# Substitutions in a nanobody against a bacterial GATA-type domain-containing protein

The target is a bacterial GATA-type domain-containing protein: MGHNDHMEDDGFNDFLQEVLNGESLEKATEGITKLVIDKGVNSLSEKQRYVFKRDVLDVYTIDGCTRCESPVPWSEMYAATDNGGLCNYCWHMSEKIKHE

The starting nanobody, numbered sequentially along its chain: QVQLQESGGGLVQAGGSLRLSCAASGRTFSISSRGWYRQAPGKEREFVATIVGETLTFYADSVKGRFTISRDNAKNTVYLQMNSLKPEDTAVYYCAARVLDLSVPPGAGRKVTYYWGQGTQVTVSS

Structure prediction before any mutation:
Amino acid sequence: MGHNDHMEDDGFNDFLQEVLNGESLEKATEGITKLVIDKGVNSLSEKQRYVFKRDVLDVYTIDGCTRCESPVPWSEMYAATDNGGLCNYCWHMSEKIKHE
Amino acid sequence: QVQLQESGGGLVQAGGSLRLSCAASGRTFSISSRGWYRQAPGKEREFVATIVGETLTFYADSVKGRFTISRDNAKNTVYLQMNSLKPEDTAVYYCAARVLDLSVPPGAGRKVTYYWGQGTQVTVSS
């Protein structure tokens, strides 16, 4: 059994909570997401992992910032998938340009 | 528009190891996740492993503990390290990428587009 639990303070559960707060998820998907927050990803059955990947992770995550290509930390991930794919730094730069 | 190219397949004895590679090119920044699937003759394609973001990984129960997915951002490449190979791991292995349409808000019916590589054969002899 590999060590695949989250590093403490990586922000993944906070990201999931942001998704729960901001989105109207299907009831099954909502329940699975709450279960992950409560007990971790490893608590899911194989079918639950499939739903979680398809309906949460595939929809609300990206590999990197569309401007600087740096990885997007979990603390910025929900906002990034809603703002066109920008990390916090690049988002602030784009807002600065608009107002100047 | 993402292109995926697998490499690293081949013939290996049971108990051996292989490392598959999948290089991505094109509009790779909007990739949501990358993964590996496999298809044995006469069977449906089945999930093997996925990586989301930098470090979040998921595995099919049949490969957990034996296979490791990882990524190298500088090379835009995802790897599947396959250890303790068994004859039942024999299959064509496909790299897959899930790509978001970031022009659509999440709650407005955002589409996820799937891109696949051409596959690489892995054969595990007894």

All structures and binding outcomes described here are computed predictions, not measurements.

1. The first candidate carries Tyr114→Arg in the binder's CDR3, where the tyrosine grazes target Arg54 and Asp58. Predicted binding is reduced, so the starting design remains the parent, the best design so far. The arginine finds no stable contact, and its charge may be unwelcome near target Arg54.

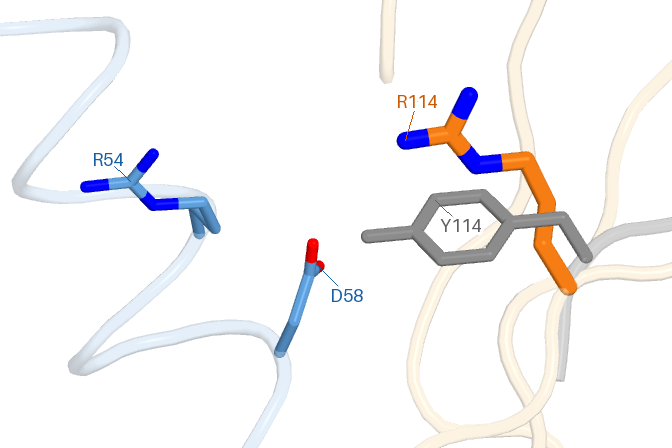
Tyr114→Arg near target Arg54 and Asp58, with the old side chain gray, the new one orange and target residues blue. Each close-up shows one of several predicted models, with close polar atoms joined by dashes; the description keeps to bonds found in a majority of the models.

2. Pro105→Lys and Arg110→Gln both alter CDR3. The proline brushes target Asp82, while the arginine hydrogen-bonds to the backbone of target Val59 and Thr81. The pair is predicted to be neutral and is not kept. Lys105 forms a salt bridge with Asp82, which may offset the bonds that Gln110 gives up.

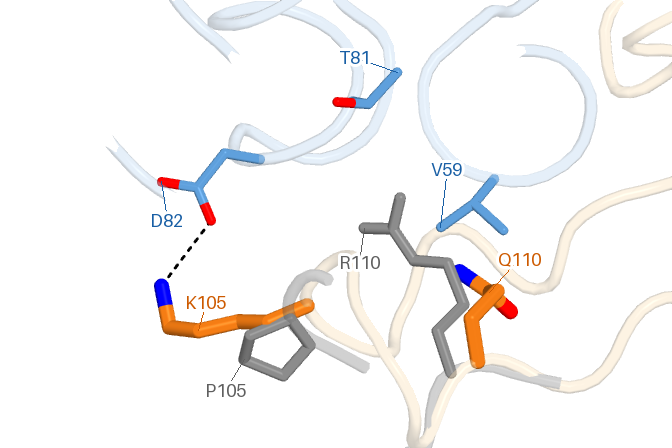
Arg110→Gln and Pro105→Lys with target Val59, Thr81 and Asp82.

3. Thr57→Leu replaces a CDR2 residue hydrogen-bonded to target Asn4, and Gly107→Tyr a CDR3 residue that skims target Glu23. Predicted binding is unchanged, and the parent stays. The Asn4 bonds disappear as the Tyr107 backbone bonds to Glu23, perhaps an even trade.

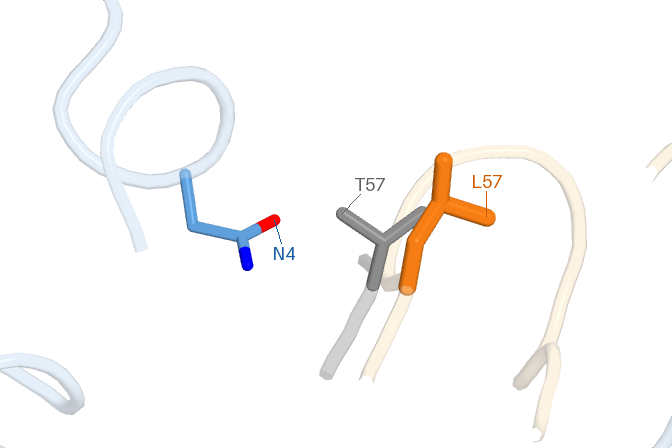
Thr57→Leu beside target Asn4.

4. This candidate combines Phe29→Leu in CDR1, where the ring rests on target Thr66, with Pro105→Glu near target Asp82. It scores level with the parent and is set aside. Leu29 keeps the Thr66 contact and reaches target Glu69, suggesting that the ring is dispensable, while Glu105 hardly engages the target.

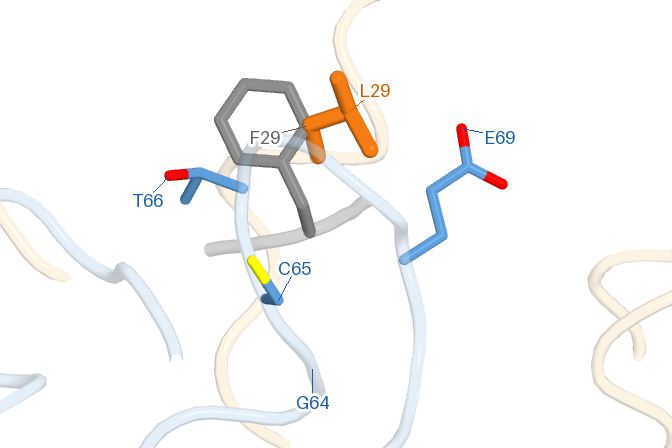
Phe29→Leu with target Thr66 and Glu69.

5. Ser32→Ala in CDR1 and Arg98→Lys in CDR3 change two partners of target Asp58: the serine bonds to its backbone, and the arginine forms a salt bridge with it. The predicted effect is neutral, and neither is retained. Ala32 loses that bond but still packs there. Lys98 preserves the bridge, with its positive charge close to target Lys53.

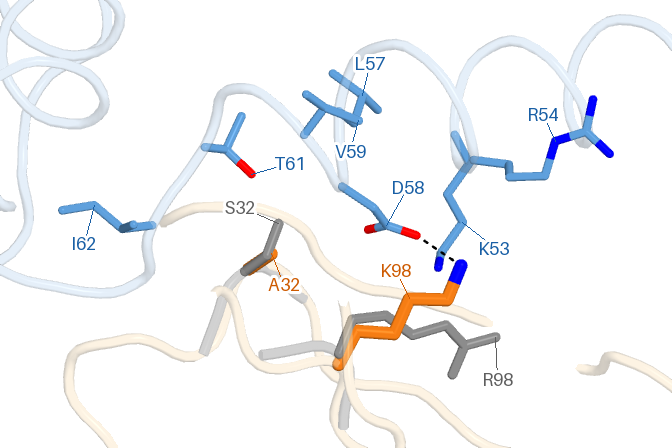
Ser32→Ala and Arg98→Lys around target Lys53, Asp58 and Thr61.

6. Phe58→Gln replaces a CDR2 ring nestled among target Val41, Phe52, Lys53 and Leu57. Predicted affinity falls sharply, and the parent stands. No reliable pose emerges, so new contacts cannot be read. A polar amide is probably a poor cover for this largely hydrophobic patch.

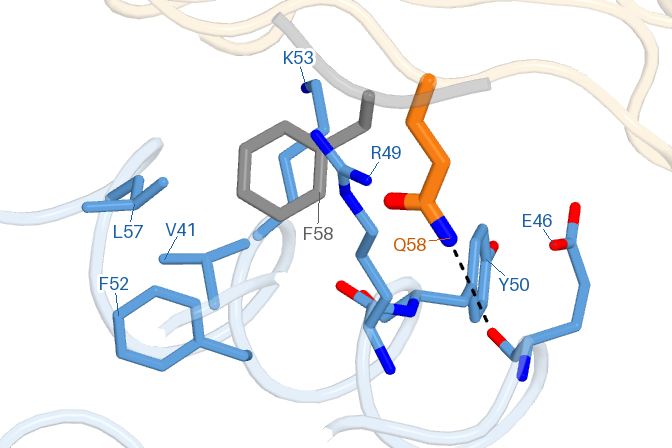
Phe58→Gln with target Val41, Phe52, Lys53 and Leu57.

7. Thr57→Leu, at the contact with target Asn4, now accompanies Pro106→Gly, whose proline lies against target Tyr60 and Asp82. Predicted binding is unchanged, as is the parent. Leu57 meets target His3 and keeps a backbone bond to Asn4, possibly compensating for the packing that Gly106 loses.

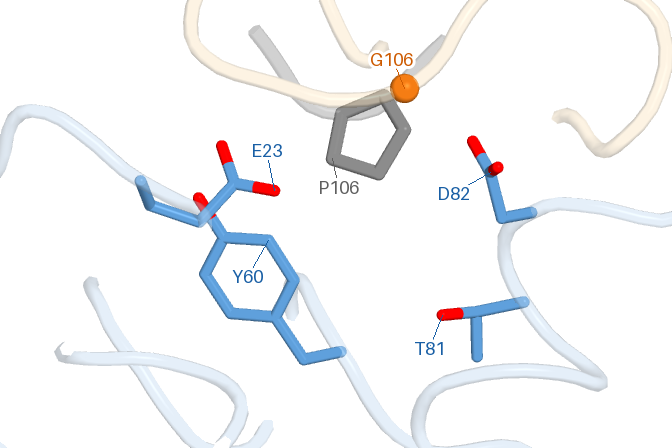
Pro106→Gly near target Tyr60 and Asp82.

8. Ser33→Thr alters a CDR1 residue hydrogen-bonded to target Asp58, and Pro106→Ala trims the ring against target Tyr60 and Asp82. The pair is predicted to be beneficial, and this candidate becomes the parent. Thr33 keeps the bond and adds packing against Asp58, while Ala106 still touches Tyr60. Threonine's extra methyl may help, though neither substitution is tested alone. Binder Thr57 loses its bonds to target Asn4, which suggests that they matter little.

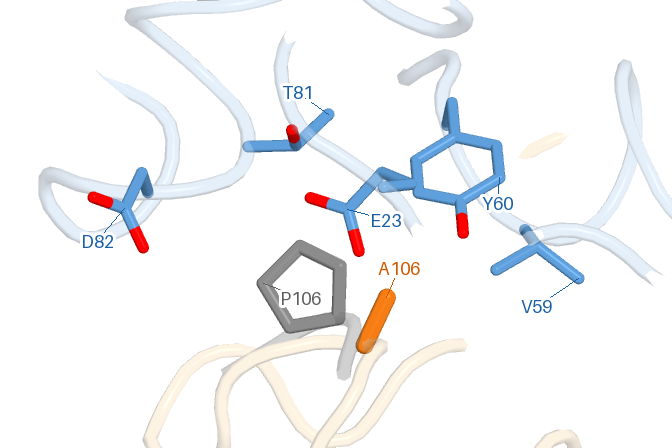
Pro106→Ala near target Tyr60 and Asp82.

9. Ile31→Lys comes with Val52→Trp. In CDR1, the isoleucine packs against target Asp63 and shares a backbone hydrogen bond with it; in CDR2, the valine sits against target Leu57, Thr61 and Trp74. The candidate scores below the parent and is dropped. Lys31 has no lasting contact, and Trp52 trades Thr61 and Trp74 for target Lys53 and Asp58. New hydrogen bonds appear, but binder Phe29 and Ser32 lose contacts, so either substitution may be unsettling CDR1.

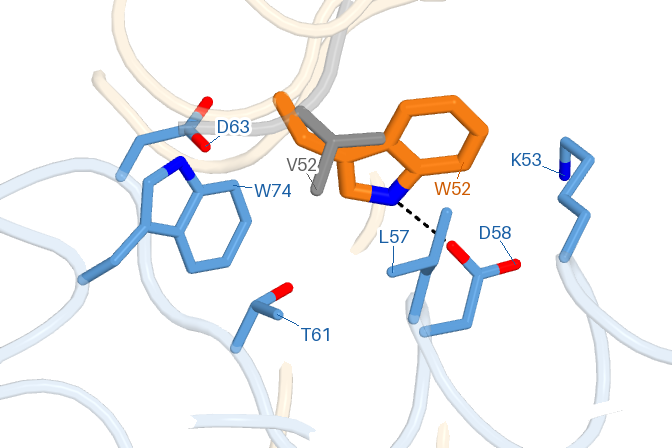
Val52→Trp among target Lys53, Leu57, Asp58, Thr61 and Trp74.

10. Glu54→Met changes a CDR2 residue resting on target Pro71, and Leu102→Ser a CDR3 residue spanning target Ile62, Thr81 and Gly84. Together they are predicted to destabilize the complex and are not kept. Met54 still meets Pro71, but Ser102 reaches only Gly84, and binder Leu100 and Ala106 lose their packing. The loss of hydrophobic bulk in CDR3 is a plausible cause, although it is not isolated.

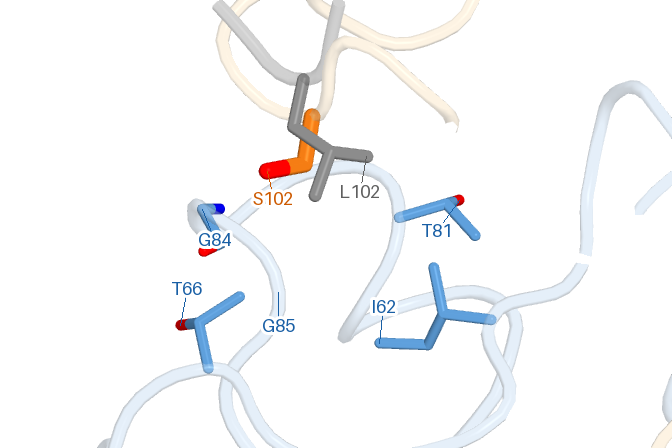
Leu102→Ser with target Ile62, Thr81 and Gly84.

11. Arg98→Val removes a side chain that forms a salt bridge with target Asp58 and lies near target Lys53. Predicted affinity rises, making this the new parent. Val98 still packs against Asp58, binder Tyr114 now hydrogen-bonds to that aspartate, and binder Asp61 gains contacts with target Glu46. Relief of repulsion from Lys53 may outweigh the lost bridge, consistent with the lack of gain when candidate 5 keeps a positive charge here.

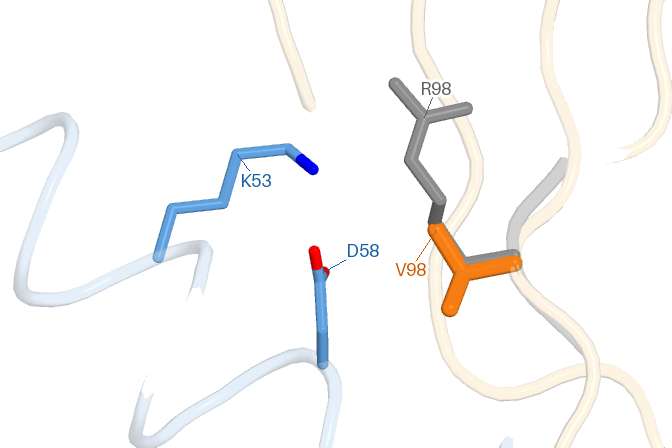
Arg98→Val with target Lys53 and Asp58.

12. Ser32→His replaces a serine that now hydrogen-bonds to target Leu57, Asp58, Thr61 and Asp63, mostly through their backbone. The substitution is predicted to be deleterious, so serine stays. His32 touches target Ile62 but keeps only the bond to Asp63. Since alanine is tolerated in candidate 5, the ring's bulk may matter more than the missing hydroxyl.

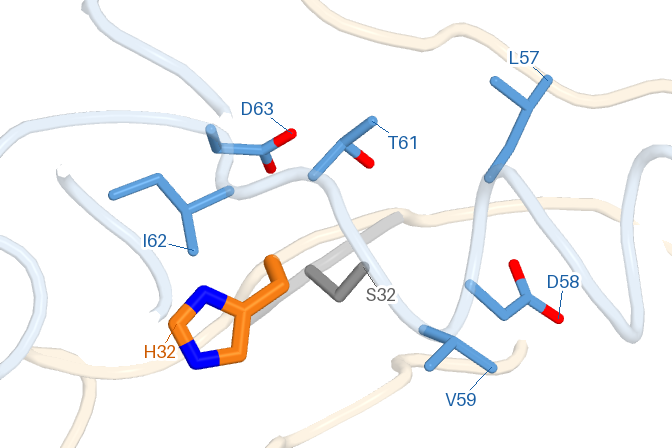
Ser32→His beside target Leu57, Asp58, Thr61, Ile62 and Asp63.

13. Leu56→Ile and Tyr59→Phe both fall in CDR2. The leucine lies against target Phe12, Leu57 and Trp74, and the tyrosine grazes target Arg49. Predicted binding is unchanged, and the parent is retained. Ile56 loses Leu57 but holds both aromatic partners, apparently enough for this hydrophobic patch, while Phe59 remains peripheral.

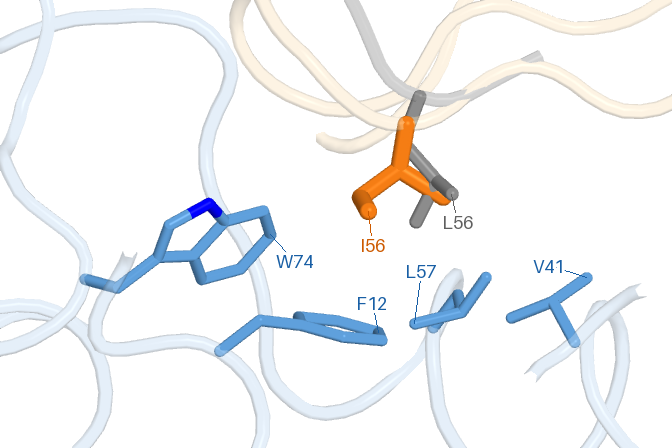
Leu56→Ile among target Phe12, Val41, Leu57 and Trp74.

14. Phe29→Leu, at the contact with target Thr66, is paired with Arg110→Glu. In this parent the arginine bonds to the backbone of target Val59 and Thr81 and forms a salt bridge with target Asp82. Predicted binding is greatly reduced, and the candidate is discarded. The pose shifts, leaving neither new residue a stable contact. Leu29 and Gln110 each appear in neutral candidates, so repulsion between Glu110 and Asp82 is the likelier explanation.

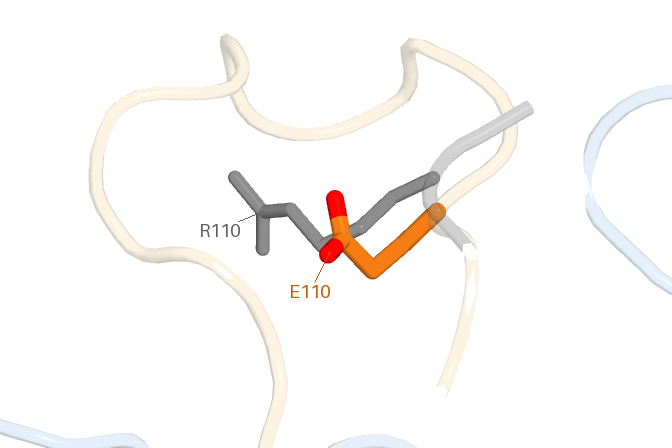
Arg110→Glu, with the old binder laid onto the new pose and no target residue close enough to draw.

15. Val52→Gln and Glu54→Phe replace the valine against target Leu57, Thr61 and Trp74 and the glutamate on target Pro71. This candidate scores below the parent, which stays. Phe54 keeps the Pro71 contact, while Gln52 bonds to target Asp58 but loses Thr61 and Trp74. Trp52 loses the same two partners, hinting that a compact nonpolar residue fits best.

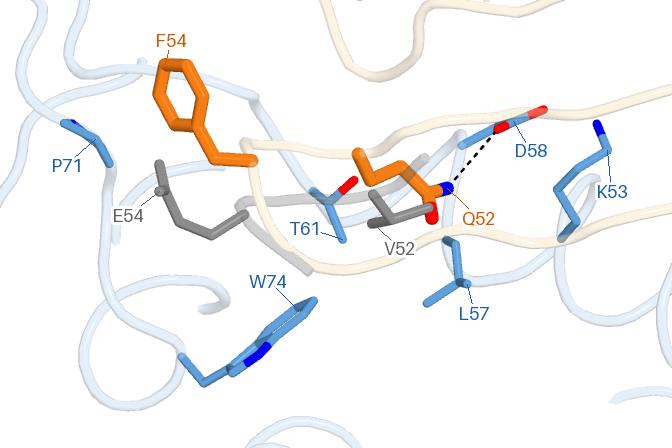
Val52→Gln and Glu54→Phe with target Leu57, Asp58, Thr61, Pro71 and Trp74.

16. Phe58→Leu changes the ring among target Val41, Phe52, Lys53 and Leu57, and Tyr114→Asp replaces the tyrosine bonded to target Asp58. The pair is predicted to stabilize the complex and is carried forward. Leu58 touches only Val41 and Asp114 has no steady partner, but binder Thr55 gains hydrogen bonds to target Asp10 and Trp74. The substituted residues' own contacts do not explain the gain. Leucine, nonpolar unlike the earlier glutamine, may let CDR2 settle differently, but either substitution could be responsible.

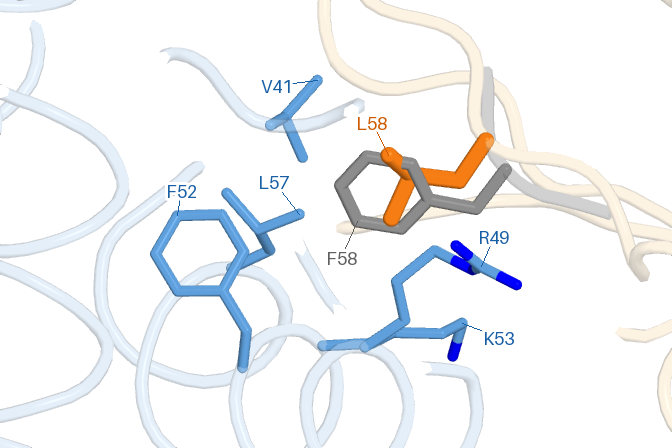
Phe58→Leu with target Val41, Phe52, Lys53 and Leu57.

Candidate 16 is the best design overall, with predicted binding far above that of the start and a confidently modelled interface. It carries Ser33→Thr, Phe58→Leu, Arg98→Val, Pro106→Ala and Tyr114→Asp.

Its sequence is: QVQLQESGGGLVQAGGSLRLSCAASGRTFSISTRGWYRQAPGKEREFVATIVGETLTLYADSVKGRFTISRDNAKNTVYLQMNSLKPEDTAVYYCAAVVLDLSVPAGAGRKVTDYWGQGTQVTVSS

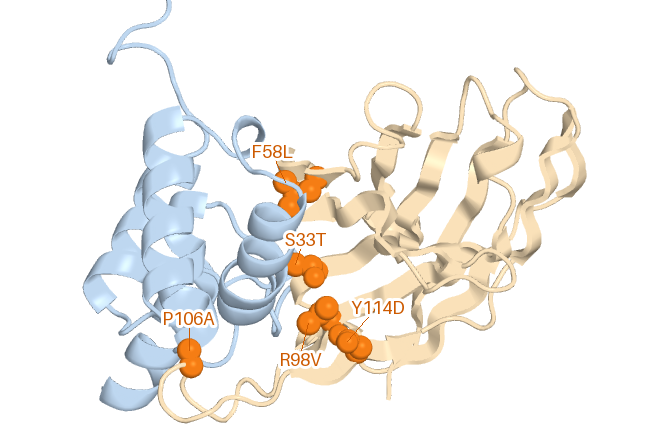
The final complex, with the target pale blue, the binder pale orange and side chains that differ from the start as orange spheres.

The predictions favor a binder that meets the target stretch from Leu57 to Asp63 with compact side chains. Binder Ser32 and Thr33 supply hydrogen bonds, Val52 and Val98 supply packing, and Ile31 pairs backbone to backbone with target Asp63. On either side they favor hydrophobic residues: binder Leu56 and Leu58 on the patch around target Phe12 and Val41, and binder Leu100, Leu102 and Ala106 against target Val59, Ile62 and Tyr60, respectively.

Positive charge appears to suit the acidic target loops, where binder Arg34 and Arg71, both unvaried, pair with Asp63 and binder Arg110 pairs with Asp82. The predictions argue against a polar residue at binder position 58, bulk at 32, and arginine at 98 or 114, near the target's own basic residues. Less certainly, because the evidence comes from paired substitutions, they also disfavor an acid at 110, lysine at 31, a large or polar residue at 52, and a small polar one at 102.